Mutations in an antibody Fv designed against an eL8/eL30/eS12/Gadd45 domain protein

The target is a ribosomal protein eL8/eL30/eS12/Gadd45 domain-containing protein from Obtectomera.

Target sequence: MGKIKQEPVEQEEQGDVSIKNEPQSYDEKVDHCSVIAKPMAPKKLSKKIYKLIKKSTSHKNYIRNGLKIVQKQLRLGEKGLVFFAGDISPIEIMCHLPAVCEEKDIPYCYTPSRKDIGAAMGTMRGCVMVLVKEHEDYKDLFDEVRGEIKLLGHPI

Starting antibody, numbered sequentially along each of VH and VL: VH: EVQLVQSGAEVKKPGASVKVSCKASGYSFIYKPIHWVRQAPGQGLEWIGGIIAIFNLLFYRRKFQGRVTMTADTSTSTVYMELSSLRSEDTAVYYCARQEGLYFTFDYWGQGTLVTVSS VL: DVQVTQSPSSLSASVGDRVTITCRSSESLKDIEGENVLSWYLHKPGKAPQLLIYWDDERASGVPDRFSGSGSGTDFTLTISSLQPEDFATYYCQQALIAPPTFGQGTKVEIK

Co-folded model of the target and the binder:
Amino acid sequence: MGKIKQEPVEQEEQGDVSIKNEPQSYDEKVDHCSVIAKPMAPKKLSKKIYKLIKKSTSHKNYIRNGLKIVQKQLRLGEKGLVFFAGDISPIEIMCHLPAVCEEKDIPYCYTPSRKDIGAAMGTMRGCVMVLVKEHEDYKDLFDEVRGEIKLLGHPI
Amino acid sequence: EVQLVQSGAEVKKPGASVKVSCKASGYSFIYKPIHWVRQAPGQGLEWIGGIIAIFNLLFYRRKFQGRVTMTADTSTSTVYMELSSLRSEDTAVYYCARQEGLYFTFDYWGQGTLVTVSS
Amino acid sequence: DVQVTQSPSSLSASVGDRVTITCRSSESLKDIEGENVLSWYLHKPGKAPQLLIYWDDERASGVPDRFSGSGSGTDFTLTISSLQPEDFATYYCQQALIAPPTFGQGTKVEIK
């Protein structure tokens, strides 16, 4: 028994586009995420992830953001922790990058909002994906986050 | 070396079904999506759908939904596409193609399978 | 569905010529981060399509540097700087951003 049978992925074709001018709670942000944005970091872990991202911005070559850039770094064999925004549409795009992380044994998870990742990066634009590499200046936090990610229930 | 090897040509009558196979080798099969694209005689390329085996996820072009079924057999590294209720306009060369990276970019293609639908 | 239209539908050229093929999308192909998501393929009869360019201007592995891509959101260009005998084929652009992915109708490049 090696066959994989799939139910069709329900596409979010009606677009859950909303312009949010007020702060959202963690639970409200998760409600805007795709159902396949898993594993989702719990609220406490998400805050640690944003702190880790912010700390890594002091080390230019130890953080990469952007779908094209991070994909290239992973293809070249770079390691670290990968964080995806869970509020991205269309979902078909997001399924490939978690699969790359699984193949390359790279710890990853989603956080609820691309705007929160962007804020941690110091930008007003949303960030959909970041790769954070290990650095001695934040090694303890990096190791803590990595350990907590590995405890999340990954889909495989 | 990455290869996608497809099953041989098929001749079918209208109303029948066809099942085309695509065997992947040279890479870790379950981690990259496989898509199906066809080309009718004298026409361009038309995407049908795709499958990501590791997550059990399927994408079908709406036009084919209800007539197409895609499955994967991880033990043989093979993806199958079955198209039912065949019509003469389904006559085409059917390709499987591997998605590399983000988005719908196809870096390796199978050799193609001619499916002819005629009375 | 996003429509992608190529121009010209066919052209005749000699070895050594500079060839330009254009591709126009009915919608912007910039992703959420502003990157152009368009691919170009080469297709010869009886052969599988071959990826030439992805992300608008990146060459696929093993593709000679005479092939280049450029573009701006909805208007894209494939350029072959010096046509070689193996370049006589049909070329397709493909928007790779929005499901369903869609292909241009093709541009047949024939020997003059």

All structures and effects on binding described here are computed predictions, and none has been measured.

Q: What happens with glutamine in place of VH Leu102 and aspartate in place of VL Trp55?

A: Predicted binding is weaker, so the starting antibody remains the template, the best design so far on which each mutant is built. VH Leu102 nestles against target Leu67, Ile93 and Leu97, with a backbone hydrogen bond to target Gln71, while VL Trp55 lies against target Lys68. The mutant cannot be placed reliably on the target. Making both side chains polar probably sacrifices hydrophobic contact, though their effects cannot be separated.

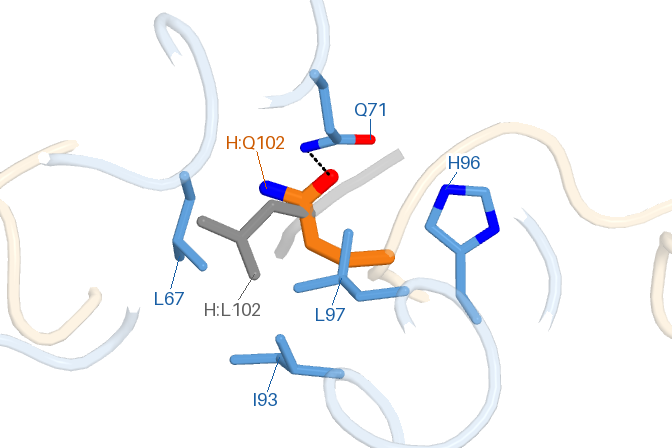
Glutamine (orange) in place of VH Leu102 (gray), with target Leu67, Gln71, Ile93, His96 and Leu97 in blue. Dashes in these pictures mark polar contacts in a single prediction; the text goes by what most predictions agree on, which may be fewer bonds.

Q: What about glutamine in place of VH Leu58 and methionine in place of VH Leu102?

A: Predicted binding is about the same, and the template stays. VH position 58 makes no lasting contact with either side chain. The methionine still meets target Leu67 and Leu97 and leans on Gln71, but leaves Ile93. The antibody shifts, and VH Leu57 and VL Glu58 lose their packing with target Cys95 and Lys68, respectively. Position 102 of VH seems to tolerate another hydrophobic side chain of similar size.

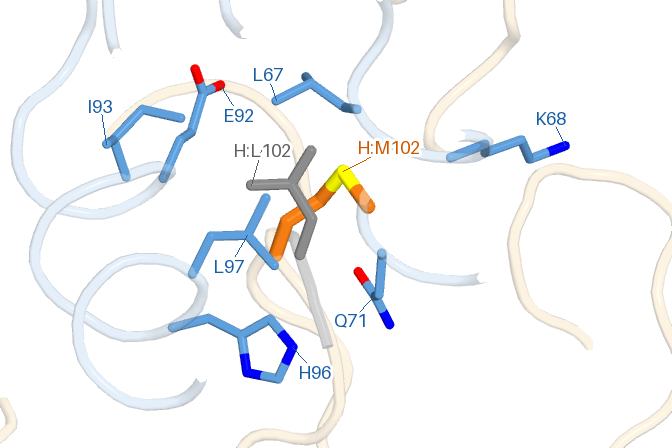
Methionine in place of VH Leu102, with target residues including Leu67, Gln71, Ile93 and Leu97.

Q: How does asparagine in place of VH Ile52 fare?

A: It is expected to hurt and is set aside. The isoleucine rests against Cys95 in a target helix, whereas the mutant has no dependable modelled position. Asparagine is similar in size but polar, which suggests that this spot needs a nonpolar partner.

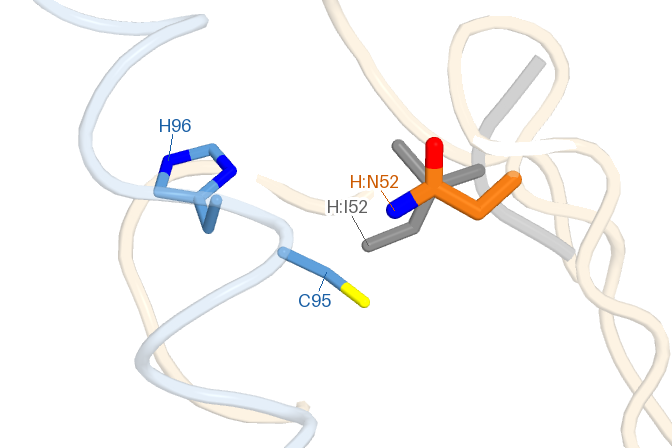
Asparagine in place of VH Ile52, with target Cys95 and His96.

Q: And valine in place of VH Ile54?

A: Predicted binding weakens, so the template keeps its isoleucine, which touches target Glu102 and Ile156. Where the valine would sit is uncertain. Being one carbon smaller, it may fall short of those residues when the surrounding loop is otherwise unchanged.

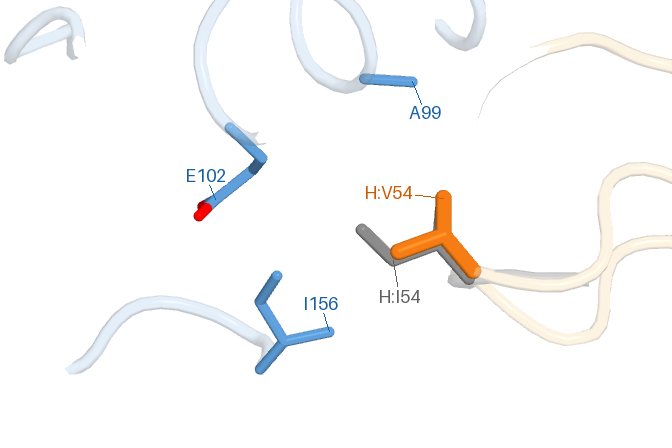
Valine in place of VH Ile54, overlaid on the template's pose, with target Ala99, Glu102 and Ile156.

Q: What comes of glycine in place of VH Asn56 and threonine in place of VH Leu58?

A: Little change in binding is expected, and neither mutation is kept. Although the antibody moves on the target, neither of these CDR-H2 positions holds a consistent contact before or after, which probably explains the tolerance.

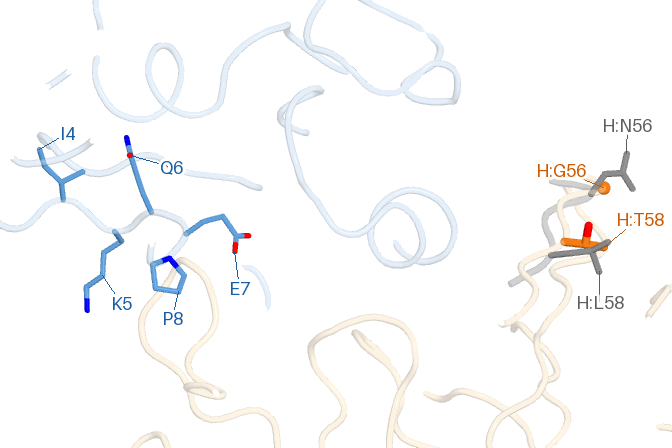
Threonine in place of VH Leu58 and glycine in place of VH Asn56, with target Ile4 through Pro8.

Q: What is the effect of arginine in place of VH Asn56 with valine in place of VH Phe59?

A: The pair is expected to hurt, leaving the template as it is. The ring of VH Phe59 lies along target Glu92, while VH Asn56 has no regular partner. The mutant's contacts cannot be read with confidence. Losing the broad ring is a plausible cause, but the bulky, charged arginine could also contribute.

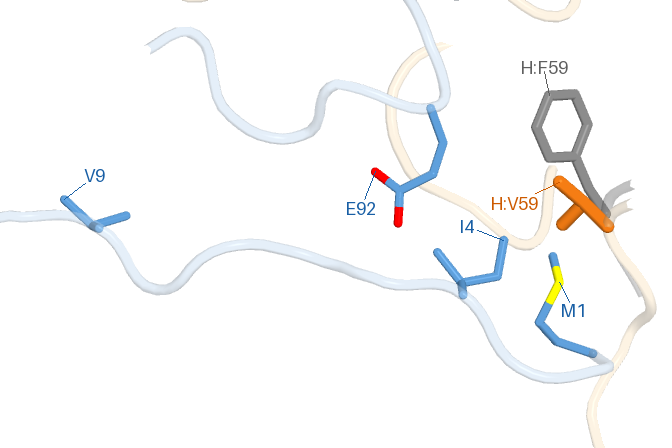
Valine in place of VH Phe59, with target Met1, Ile4, Val9 and Glu92.

Q: How about glutamine in place of VH Tyr31 and arginine in place of VH Phe59?

A: Predicted binding is far weaker, and the mutant is dropped. In the template, VH Tyr31 covers target Glu102 and Glu103, much as VH Phe59 covers target Glu92. Arginine could in principle pair with a glutamate, but no trustworthy arrangement emerges. These glutamates may be better served by flat rings against their carbon stems.

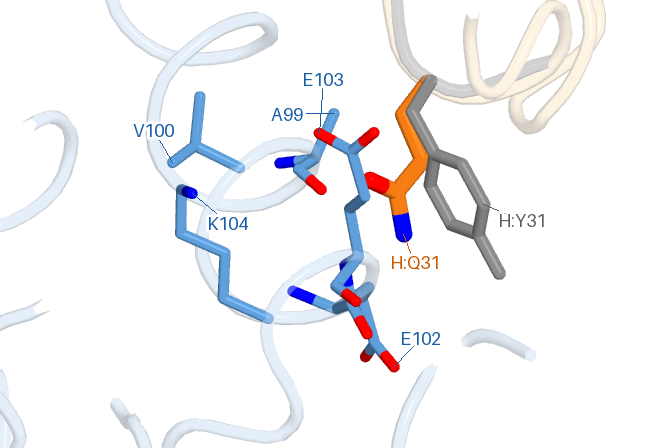
Glutamine in place of VH Tyr31, overlaid on the template's pose, with target residues including Ala99, Glu102 and Glu103.

Q: What does leucine in place of VH Tyr31 do?

A: It is expected to hurt badly, so tyrosine stays. No reliable contact replaces the one with target Glu102 and Glu103. This single mutation shows that the position matters in its own right. Hydrophobicity alone appears insufficient, and the acidic patch may suit tyrosine's ring, its hydroxyl or both.

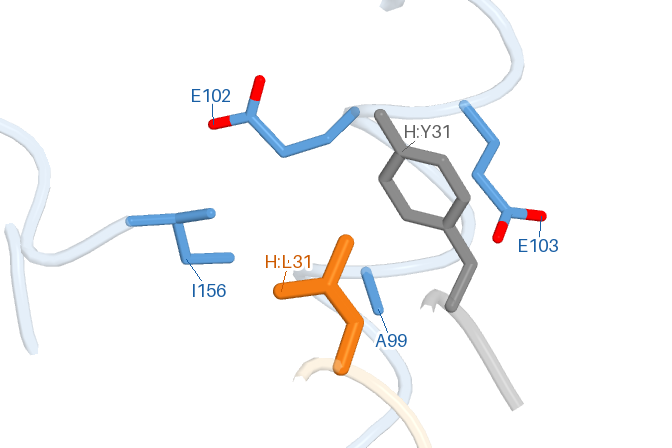
Leucine in place of VH Tyr31, with target Ala99, Glu102, Glu103 and Ile156.

Q: What happens with phenylalanine in place of VL Ile32?

A: Predicted binding is stronger, and this mutant becomes the template. Where the isoleucine in CDR-L1 reaches only target Val128, phenylalanine also reaches target Ile88 and Ile93. The antibody resettles, bringing VH Phe55 against target Glu102 and taking VH Leu57 off target Cys95. The larger side chain probably buries more of a hydrophobic patch.

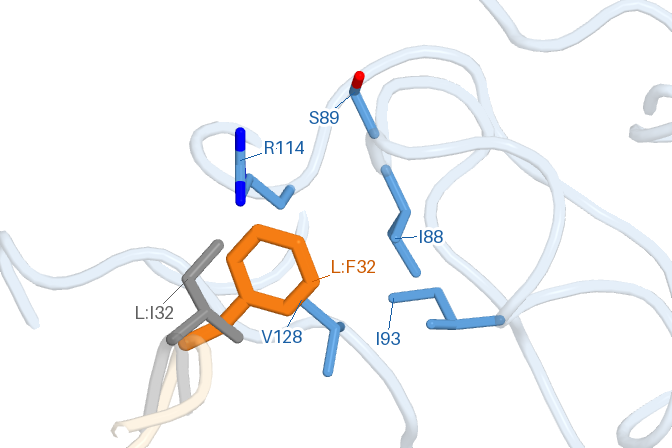
Phenylalanine in place of VL Ile32, with target residues including Ile88, Ile93 and Val128.

Q: What about glycine in place of VH Glu100 and tyrosine in place of VL Leu97?

A: Together they are expected to help, and both join the template. VH Glu100 forms a salt bridge with target Arg75, which glycine exchanges for a backbone hydrogen bond. VL Leu97 only grazes target Ile93, whereas tyrosine sits firmly against it. Nearby, VH Gly101 loses its backbone hydrogen bond to target His96. Better coverage of target Ile93 or a more pliable CDR-H3 may outweigh the losses, but neither mutation can be credited alone.

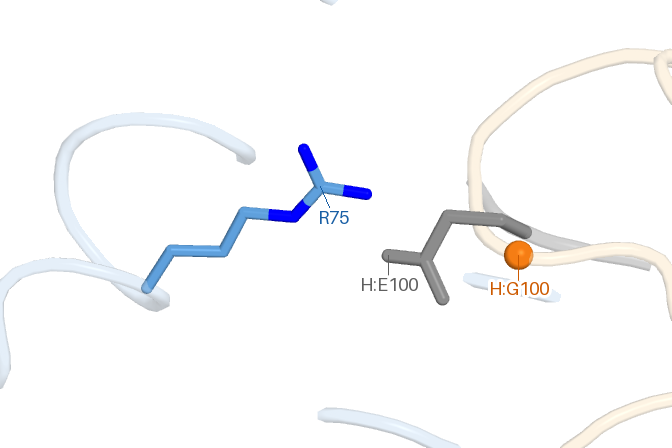
Glycine in place of VH Glu100, with target Arg75.

Q: How do aspartate in place of VH Phe55 and arginine in place of VH Tyr103 fare?

A: Predicted binding is much weaker, and the template is unchanged. VH Phe55 spans target Pro98, Ala99, Glu102 and Pro155, and VH Tyr103 meets target Ile93. The mutant finds no convincing fit. Both mutations put a charge where a ring meets largely nonpolar surface, and the aspartate may also be repelled by target Glu102. Either or both could be responsible.

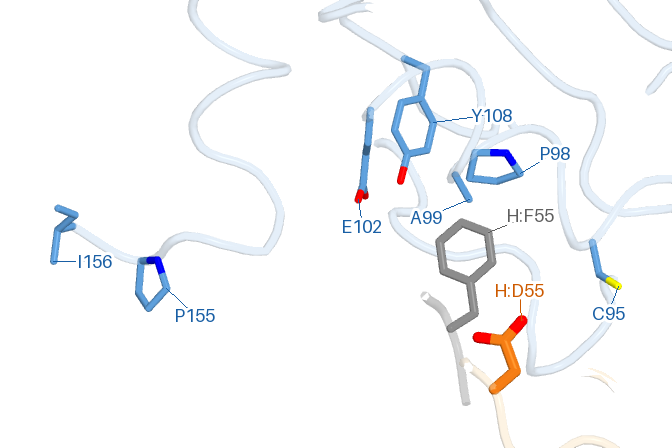
Aspartate in place of VH Phe55, with target residues including Pro98, Ala99, Glu102 and Pro155.

Q: And leucine in place of VH Gly101?

A: Predicted binding holds about level, so glycine is retained. Like glycine, leucine merely brushes target Gln71, Arg75 and His96, so its extra bulk seems to find little to hold. Elsewhere, VH Lys32 gains a salt bridge with target Glu103 and VH Tyr103 reaches target Leu67, while VH Leu57 leaves target Ile36. These changes may roughly cancel.

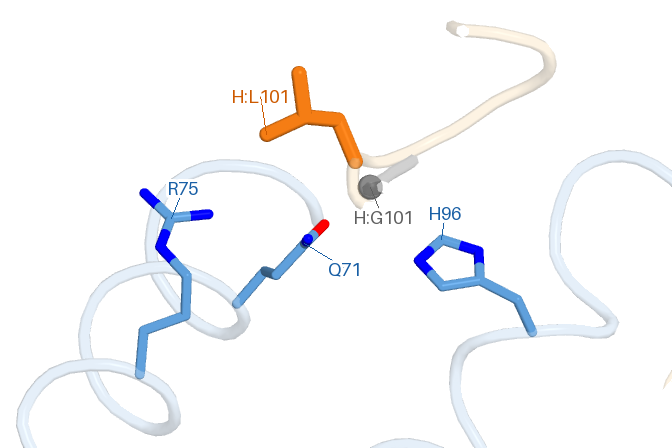
Leucine in place of VH Gly101, with target Gln71, Arg75 and His96.

Q: What does tyrosine in place of VH Phe55 do?

A: It is expected to hurt severely and is not kept. Only a hydroxyl is added to the ring that sits among target Pro98, Ala99, Glu102 and Pro155, yet the mutant's placement becomes uncertain. The site may lack room for that group or a partner to hydrogen bond with it. A preference for a nonpolar side chain would also fit the mutant carrying aspartate here.

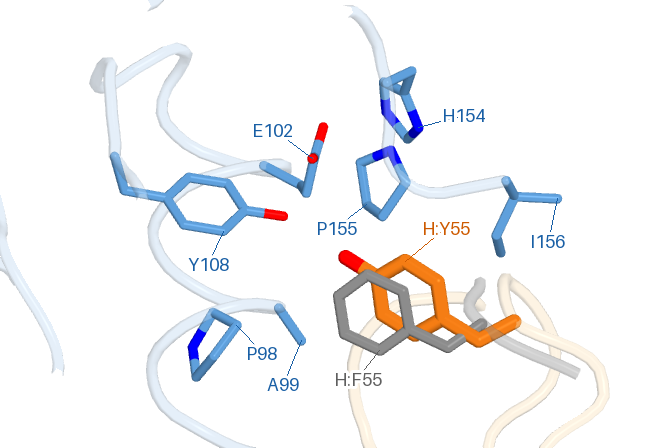
Tyrosine in place of VH Phe55, overlaid on the template's pose, with target residues including Pro98, Ala99, Glu102 and Pro155.

Q: What comes of leucine in place of VH Ile52, valine in place of VH Ile54 and phenylalanine in place of VL Asp31?

A: Predicted binding is stronger, and all three enter the template. VH Leu52 keeps the contact with target Cys95 and adds Ala99. VH Val54 settles against target Ala99 and Ile156, which the isoleucine only skims in the preceding template. VL Phe31 engages target Leu67 and Ile93, where aspartate has no stable contact. VH Tyr31 also gains target Ala99, while VL Phe32 gives up target Ile88 and Ile93, and VL Glu35 loses its salt bridge with target Lys68.

Added hydrophobic contact probably explains the gain, though it cannot be assigned to one mutation. The same valine alone weakens predicted binding in the starting antibody, so either its new surroundings suit it or the other mutations outweigh its cost.

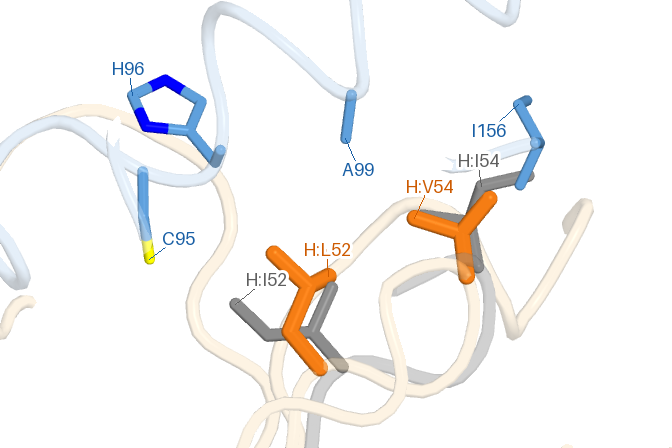
Valine in place of VH Ile54 and leucine in place of VH Ile52, with target Cys95, His96, Ala99 and Ile156.

This last mutant is the best design overall, differing from the start by VH Leu52, Val54 and Gly100 and VL Phe31, Phe32 and Tyr97. Its predicted binding is far stronger than the starting antibody's, although confidence in the modelled interface is only moderate.

Final sequence: VH: EVQLVQSGAEVKKPGASVKVSCKASGYSFIYKPIHWVRQAPGQGLEWIGGILAVFNLLFYRRKFQGRVTMTADTSTSTVYMELSSLRSEDTAVYYCARQGGLYFTFDYWGQGTLVTVSS VL: DVQVTQSPSSLSASVGDRVTITCRSSESLKFFEGENVLSWYLHKPGKAPQLLIYWDDERASGVPDRFSGSGSGTDFTLTISSLQPEDFATYYCQQAYIAPPTFGQGTKVEIK

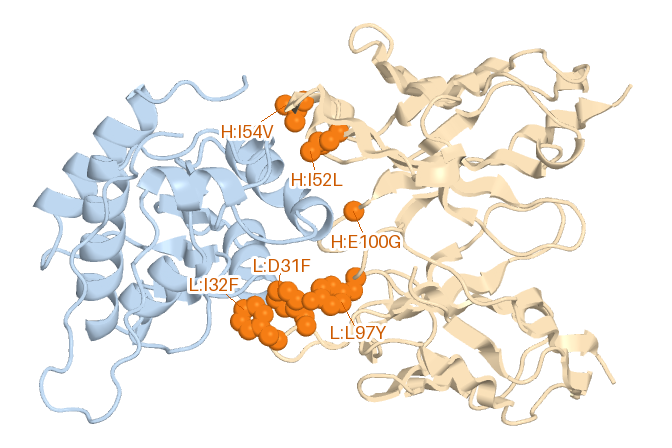
The whole final complex, with the target in pale blue, the antibody in pale orange and side chains that differ from the start as orange spheres.

The predictions favor a binder that covers target Leu67, Ile93 and Leu97 with hydrophobic and aromatic side chains. Leucine at VH 102 contacts all three, and methionine appears tolerable there. The rings of VH Tyr103, VH Phe104, VL Phe31 and VL Tyr97 gather around target Ile93, while VL Phe32 covers target Val128. Polar contacts complete this region: backbone hydrogen bonds link VH Gly100 and Leu102 to target Arg75, Gln71 and His96, and target Lys68 meets both the ring of VL Trp55 and the charge of VL Glu58.

Along the target's helical stretch from Glu92 to Glu103, the predictions favor tyrosine at VH 31, phenylalanine at VH 55 and probably VH 59, and aliphatic side chains at VH 52 and 54, with the size at 54 judged alongside its neighbors. VH 58 and 101 appear more forgiving, and VH 56 accepts glycine. The changes to avoid are polar or charged replacements at the hydrophobic contacts, loss of the tyrosine at VH 31, and even an added hydroxyl at VH 55.